# Designing a minibinder against a nuclear transport factor 2 family protein

The target is a nuclear transport factor 2 family protein from the Bacteroidota/Chlorobiota group, possibly one domain of it.

Target sequence: MKYIAIAFLCFSFTAFSQDEDVMISDSAAVRAAIDQLFTGMRNGDSTLVADIFHPDIQMMSTFVDNEGNPRSQMGSAVKFKTAVGTPHKEVWDERISNVEIQIDGNLAQAWMNYSFYIDETFSHCGVNAIQLFKTIDGWKMVHLADTRRRANCN

Starting binder: MDLDDLSDEELDALAEKVLAALAAGGEAEEGDDPFEVAVNFMEGQGELMTYAEFKFWYITSFLDVDDLSDEELERVLRRAYEELKEAAEAR

In silico complex, binder last:
Amino acid sequence: MKYIAIAFLCFSFTAFSQDEDVMISDSAAVRAAIDQLFTGMRNGDSTLVADIFHPDIQMMSTFVDNEGNPRSQMGSAVKFKTAVGTPHKEVWDERISNVEIQIDGNLAQAWMNYSFYIDETFSHCGVNAIQLFKTIDGWKMVHLADTRRRANCN
Amino acid sequence: MDLDDLSDEELDALAEKVLAALAAGGEAEEGDDPFEVAVNFMEGQGELMTYAEFKFWYITSFLDVDDLSDEELERVLRRAYEELKEAAEAR
């Protein structure tokens, strides 16, 4: 009887690949939370929005008025979620590009360009600046700030 | 609140609340006319907001909708929008 040396160096490679796929990277999970916000807005689905909002989320918009003065407005996440889920005929379509994500442990920040459309009609553009915190239930938005303008859109 | 049973005066008062919220969120300074701050907000970068843009901006940023039905809020926002639009066009 000849002994066959079983040298399978290919142990569990597919298992490691499946485990890596199940262990979704933090960058991919943060991107998924961002995409979920805009899918929720587009579909009028307040549950999608609520799922990625931290209970303590703060919202702010910034712009320059027609006199050239800098302005800011504090928003309400409760009102925003309610508005998304309240039946409305308009489709709120925020299209994002150039998404940049930075992560350190349980803190993330994201910076992206956006263009906002209502029923296929361009409304305004700017940047979203989003901070996220990784909870036991996944990544949640804790601060959402934007700029709003109609010129110099990308 | 049933806006069909209410006077134009009551609708105007609710629309003035919308305008005051816009002025406050625009961080009106001492000496500013709150109505002019709201008109300037509506014009943005020299282009008047559409009603759809105005509605989106307002309901996502300012007013608590819990006090009004969806139909009542629509009527209040349309009244406020038409007042600001008329003021902007007269300038």

All structures and effects here come from comparing computed models of the interface, not from measurement.

## 1. D70N

The starting binder is the first reference. Its Asp70, in helix 4, packs against target Thr86, and D70N removes the charge. By the model, the variant is about as likely to bind, so the reference stays. Asn70 only grazes target Thr86 and Pro87, which suggests that the aspartate's charge contributes little.

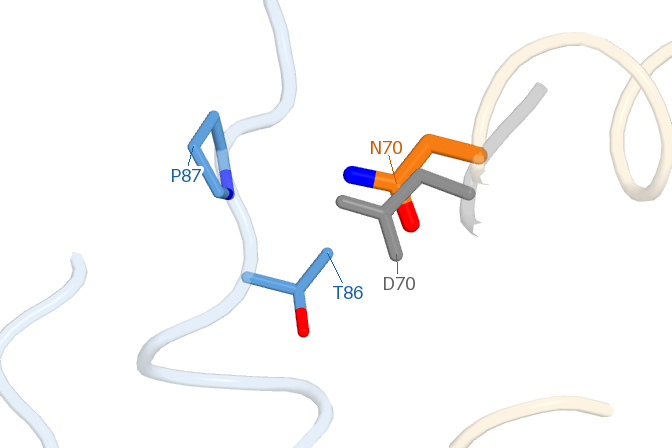
D70N beside target Thr86 and Pro87, with the old side chain gray, the new one orange and target residues blue. Each close-up shows one of several predicted models, with close polar atoms joined by dashes; the discussion ignores those that don't recur across predictions.

## 2. E43W/E53R

Binder Glu43, in helix 2, hydrogen-bonds to target Asn66. Glu53, in helix 3, packs against and hydrogen-bonds to target Ser123 and forms a salt bridge with Arg150.

The model finds this variant less likely to bind, and it is dropped. It has no reliable pose from which to read contacts. Placing an arginine opposite target Arg150 plausibly turns attraction into repulsion, though the bulky tryptophan may also contribute.

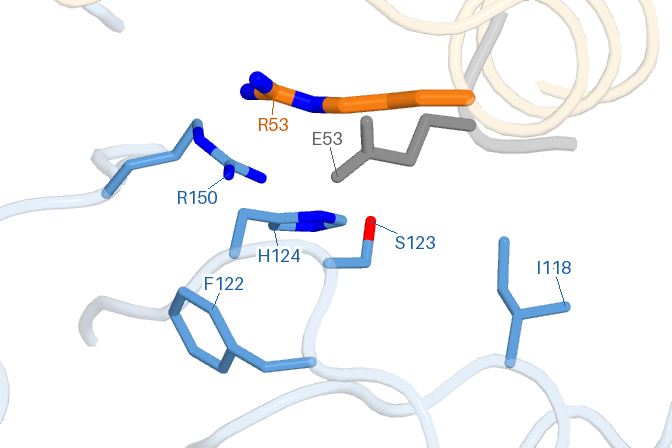
E53R with target Ile118, Ser123 and Arg150.

## 3. G25N/F56L

Binder Gly25, in helix 1, brushes target Ser72 and Gln73. Phe56, in helix 3, sits against target Met41, Trp92, Phe116 and His124.

Binding is less likely, by the model, and neither mutation is kept. The placement of the binder is again uncertain. Leucine is hydrophobic but may be too small and the wrong shape for this largely aromatic pocket. An effect of losing the flexible glycine cannot be excluded.

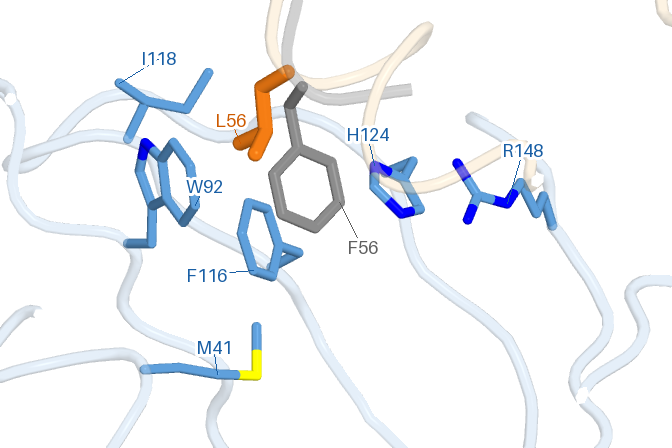
F56L among target Met41, Trp92, Phe116 and His124.

## 4. E27M/S61P

Binder Glu27, in a loop, hydrogen-bonds to target Ser72 and, through a backbone bond, to Arg71. Ser61, in helix 3, lies lightly against target Gln73, Met74, Gly75 and Arg148.

The pair is rejected as less likely to bind in the model, which settles on no trustworthy pose. Proline lacks the amide hydrogen that a helix needs and may distort helix 3, while methionine gives up a polar side chain. The two effects cannot be separated.

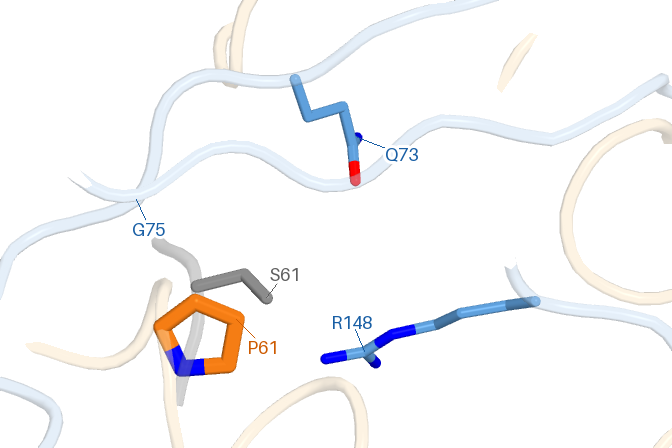
S61P near target Gln73, Gly75 and Arg148.

## 5. S61N

The same lightly touching serine now becomes asparagine, with no other mutation. This variant is more likely to bind, by the model, and becomes the reference.

Asn61 itself only skims target Gln73 and Lys79, but the pose shifts. Binder Thr60 gains packing on target Ala83 and Trp92, and binder Phe41 on target Arg148. Binder Glu27 loses its bond to target Ser72, and binder Trp57 leaves target Phe63. The benefit probably comes from this reseating.

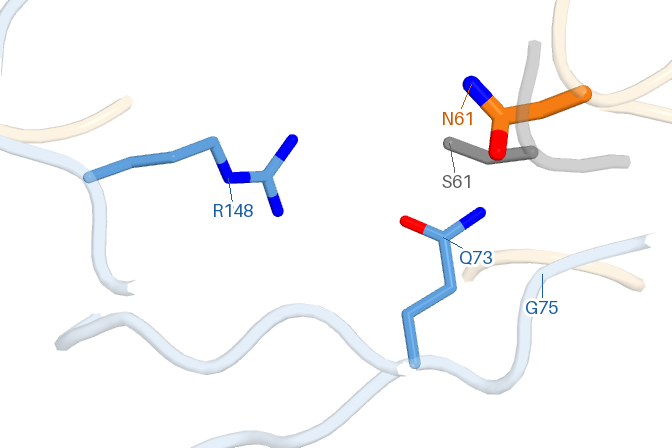
S61N near target Gln73, Gly75 and Arg148.

## 6. F41Y/D70E

Binder Phe41, in helix 2, rests on target Arg148, while Asp70 now only just reaches target Pro87. With both mutated, the model judges binding more likely, and the variant takes over as the reference.

Tyr41 packs against target Gln73 and hydrogen-bonds to it, as its added hydroxyl allows. Glu70 packs on target Pro87 and hydrogen-bonds to the backbone of Lys89. Since the equally short asparagine made no difference at 70, extra reach may matter, but either mutation could account for the gain.

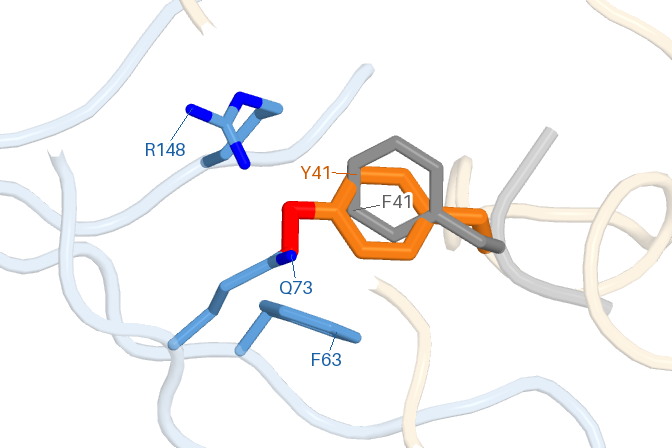
F41Y with target Phe63, Gln73 and Arg148.

## 7. K55F/I59L

Both positions lie in binder helix 3. Lys55 packs against target Glu90 and forms a salt bridge with it, and Ile59 packs on target Ala83.

The variant is less likely to bind, by the model, so the reference stands. Phe55 lies against target His88 and Trp92, and Leu59 against Thr86 and Trp92. The new packing may not repay the lost salt bridge, although the leucine's share is unknown.

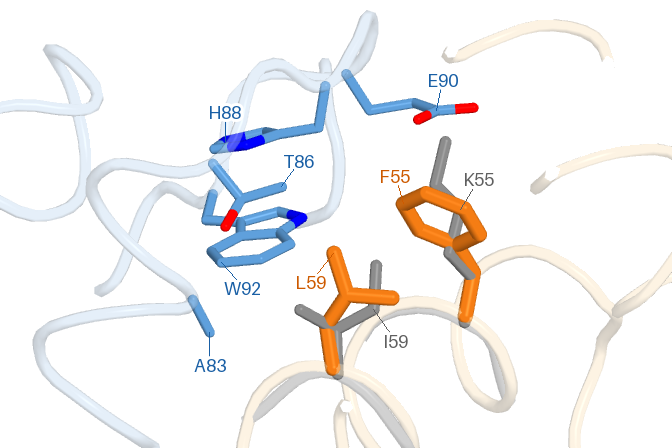
I59L and K55F with target Ala83, Thr86, His88, Glu90 and Trp92.

## 8. E27G

In the current reference, binder Glu27 forms a salt bridge with target Arg71. Removing its side chain leaves the modelled likelihood of binding essentially unchanged, and the glutamate is retained. Gly27 makes no lasting contact, so this bridge appears dispensable, perhaps because a charge pair on a flexible loop competes with water.

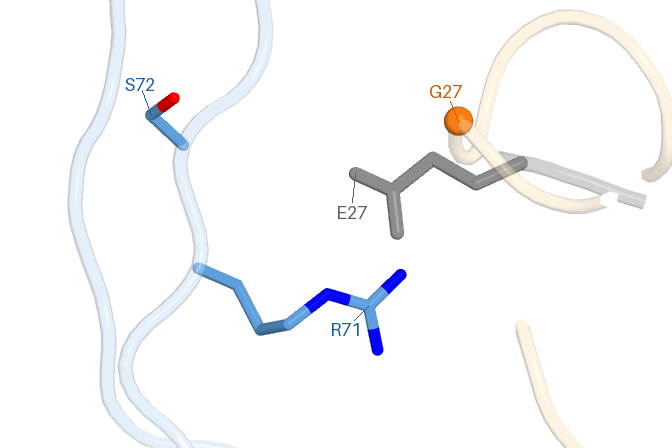
E27G with target Arg71 and Ser72.

## 9. A24E/L48D

Neither binder Ala24, in helix 1, nor Leu48, in the loop after helix 2, touches the target consistently. By the model, the variant is more likely to bind, and both mutations are carried forward.

Glu24 still has no stable partner, but Asp48 makes a backbone hydrogen bond to target Arg150. The pose shifts, giving binder Gln45 hydrogen bonds to target Arg148 and binder Glu43 a backbone bond to target Asn66. Binder Thr60 leaves target Trp92. Added negative charge may suit this arginine-rich stretch of the target, or the loop may simply settle differently.

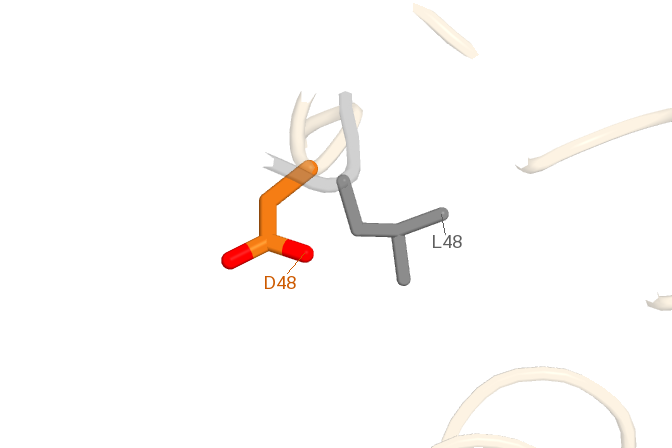
L48D, with no target residue near enough to be drawn.

## 10. Q45H/A52Y

Binder Gln45, in helix 2, holds target Arg148 by hydrogen bonds, including a backbone one. Ala52, in helix 3, packs on target Ile118.

The model rates binding as less likely, and the variant is set aside. Tyr52 packs on target Glu90 as well as Ile118, but His45 only brushes target Arg150. The bonds to Arg148 vanish, as does binder Asp48's bond to target Arg150. Losing this polar network is a plausible cause, and either mutation could have disturbed it.

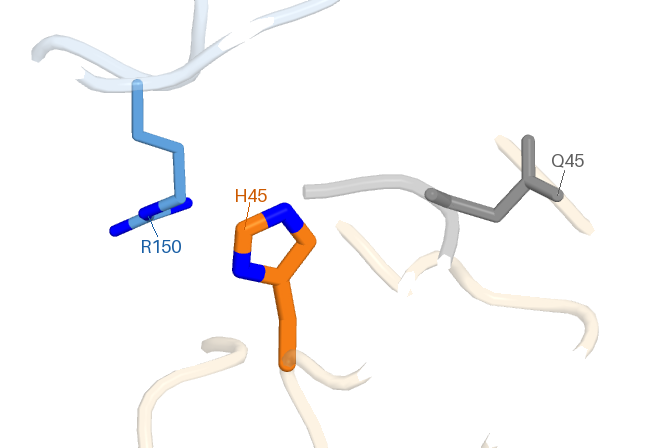
Q45H near target Arg150, with the old binder overlaid on the new pose.

## 11. E47S/E70Y

Binder Glu47, in a loop, grazes target Asn66 and Arg150. Glu70 lies along target Pro87, His88 and Lys89 and hydrogen-bonds to the Lys89 backbone.

This variant is less likely to bind, according to the model, and is not kept. Tyr70 preserves the packing but loses the hydrogen bond, and Ser47 lightly touches only target Asn66. Size alone seems insufficient at 70, though removing a negative charge near target Arg150 may also count.

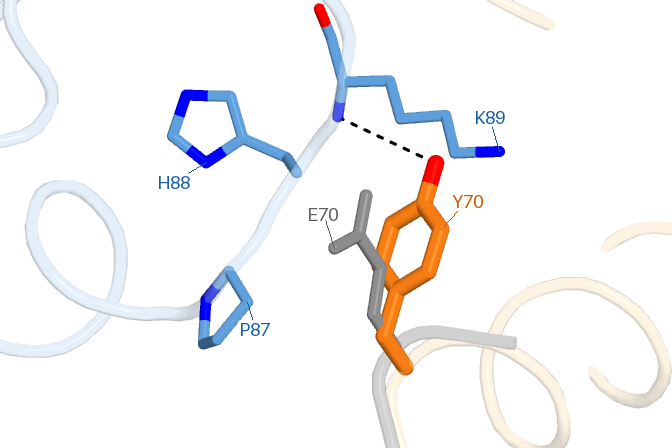
E70Y against target Pro87, His88 and Lys89.

## 12. E43Q/F56A

Binder Glu43 makes a backbone hydrogen bond to target Asn66, and Phe56 packs among target Met41, Trp92 and Phe116. The variant is far less likely to bind, by the model, and the reference is unchanged.

Gln43 keeps the backbone bond, whereas Ala56 reaches only target Trp92. Backbone bonds from binder Gln45 and Asp48 to target Arg148 and Arg150 also disappear. The emptied pocket is the likelier cause, consistent with the leucine variant, although neither tests position 56 alone.

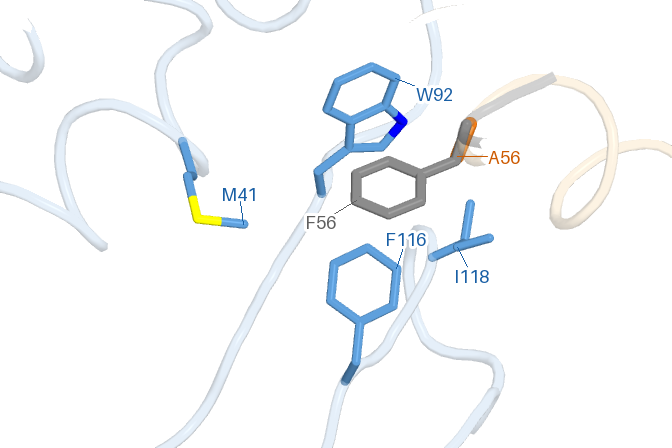
F56A with target Met41, Trp92, Phe116 and Ile118.

## 13. E53H

Binder Glu53, still hydrogen-bonded to target Ser123 and paired with Arg150, is now mutated on its own. In the model, binding becomes far less likely, so the glutamate stays.

His53 packs on target Ile118 and Ser123 but makes neither polar interaction. The pose shifts, and binder Glu43, Gln45 and Asp48 lose their backbone bonds to the target. Together with the arginine variant, this suggests that the carboxylate anchors the whole neighbouring polar network.

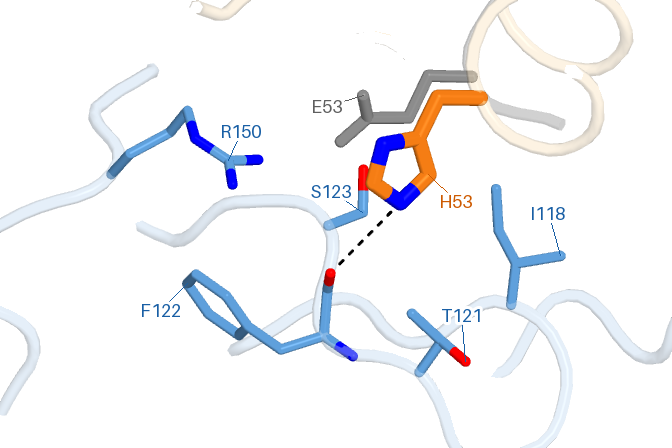
E53H with target Ile118, Ser123 and Arg150.

## 14. I59M/V65A

Binder Ile59 now packs on target Ala83, Thr86 and Trp92, while Val65, in a loop, just touches target Thr82. The model makes this variant more likely to bind, and it becomes the reference.

Met59 packs on target Thr86 and Trp92, Ala65 still grazes Thr82, and binder Asp48 loses its bond to target Arg150. These contacts do not explain the gain. Flexible methionine may fit more comfortably, but leucine had the same partners in a rejected variant, and neither was tested alone.

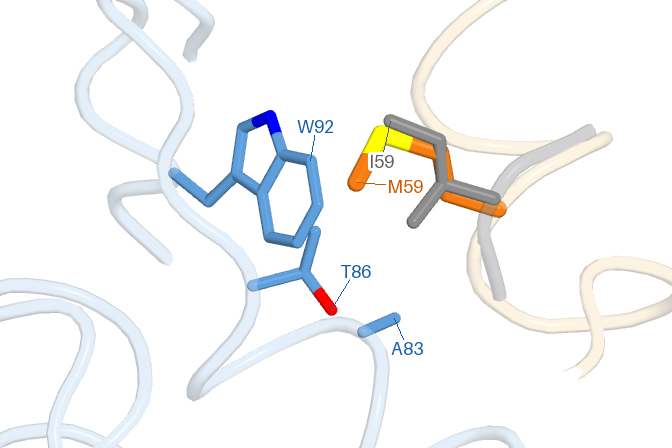
I59M with target Ala83, Thr86 and Trp92.

## 15. E47P/L73R

At this stage binder Glu47 makes a backbone hydrogen bond to target Arg150, and Leu73, in helix 4, has only slight contact with target Thr86. Binding is more likely with the pair, by the model, and both join the reference.

Pro47 keeps the backbone bond, and Arg73 packs on target Thr86. Proline may stiffen the loop in a useful shape, which serine would not, and arginine offers longer reach. Their contributions are not separated.

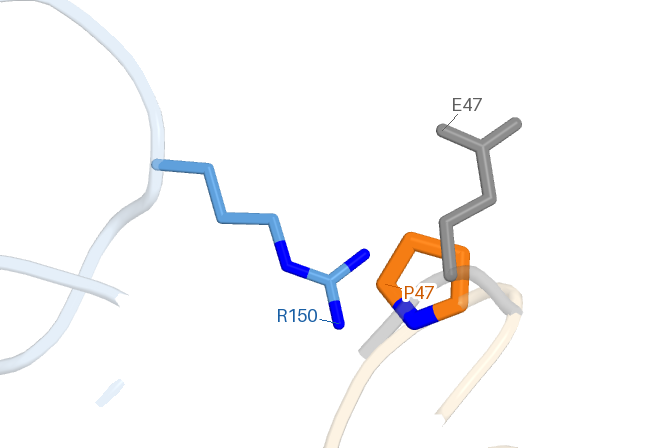
E47P beside target Arg150.

## 16. M49Y/N61D

Binder Met49, in a loop, skims target Arg150, and Asn61 lies lightly against target Gln73, Gly75 and Lys79. The variant is less likely to bind, by the model, and is discarded.

Tyr49 finds no regular contact. Asp61 hydrogen-bonds to target Gln73, but binder Tyr41 loses its own bond to that residue, and binder Gln45 releases target Arg148. Added packing by binder Trp57 does not appear to compensate. The aspartate may compete with Tyr41, though Tyr49 could also unsettle the loop.

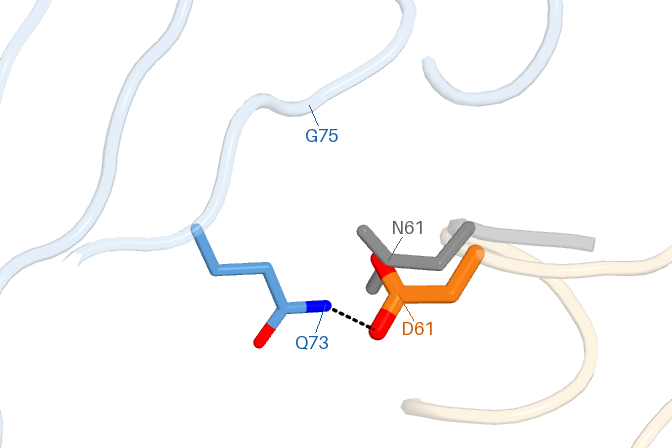
N61D with target Gln73 and Gly75.

## The best design

The last reference, from variant 15, carries A24E/F41Y/E47P/L48D/I59M/S61N/V65A/D70E/L73R. By the model, it is far more likely to bind than the starting binder, and its interface is predicted with confidence.

Final binder: MDLDDLSDEELDALAEKVLAALAEGGEAEEGDDPFEVAVNYMEGQGPDMTYAEFKFWYMTNFLDADDLSEEERERVLRRAYEELKEAAEAR

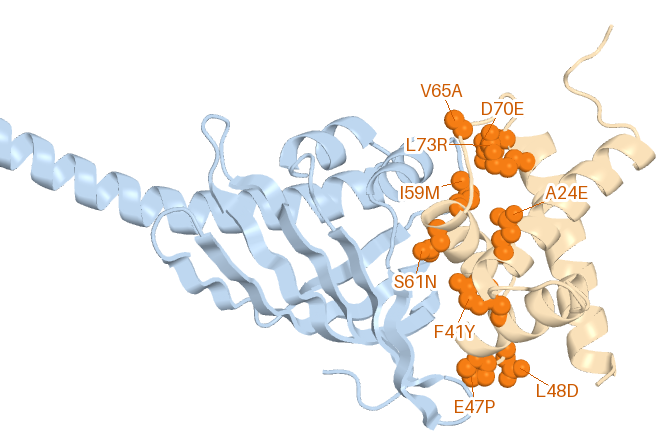
The final complex, with the target pale blue, the binder pale orange and side chains that differ from the start as orange spheres.

## What this target wants from a binder

The predictions favor an interface centred on binder helix 3. Position 53 has the clearest need, an acidic side chain for target Ser123 and Arg150. Position 56 appears to need a large aromatic ring for target Met41, Trp92 and Phe116. Around them, the favored design places binder Ala52 on target Ile118, Lys55 opposite target Glu90, Met59 on target Thr86 and Trp92, and Thr60 on target Phe80 and Ala83. Neutral, polar asparagine is preferred at 61.

On the flanks, the predictions favor well-placed hydrogen bonds: binder Tyr41 to target Gln73, Gln45 to target Arg148, the loop backbone at 47 to target Arg150, and Glu70 to the backbone of target Lys89. Most of these choices were tested in pairs, so their individual value is less certain.

The predictions argue against losing the acid at 53, shrinking the ring at 56, putting proline at 61, or trading the polar interactions at 45, 55 and 70 for aromatic bulk. The salt bridge from binder position 27 appears optional.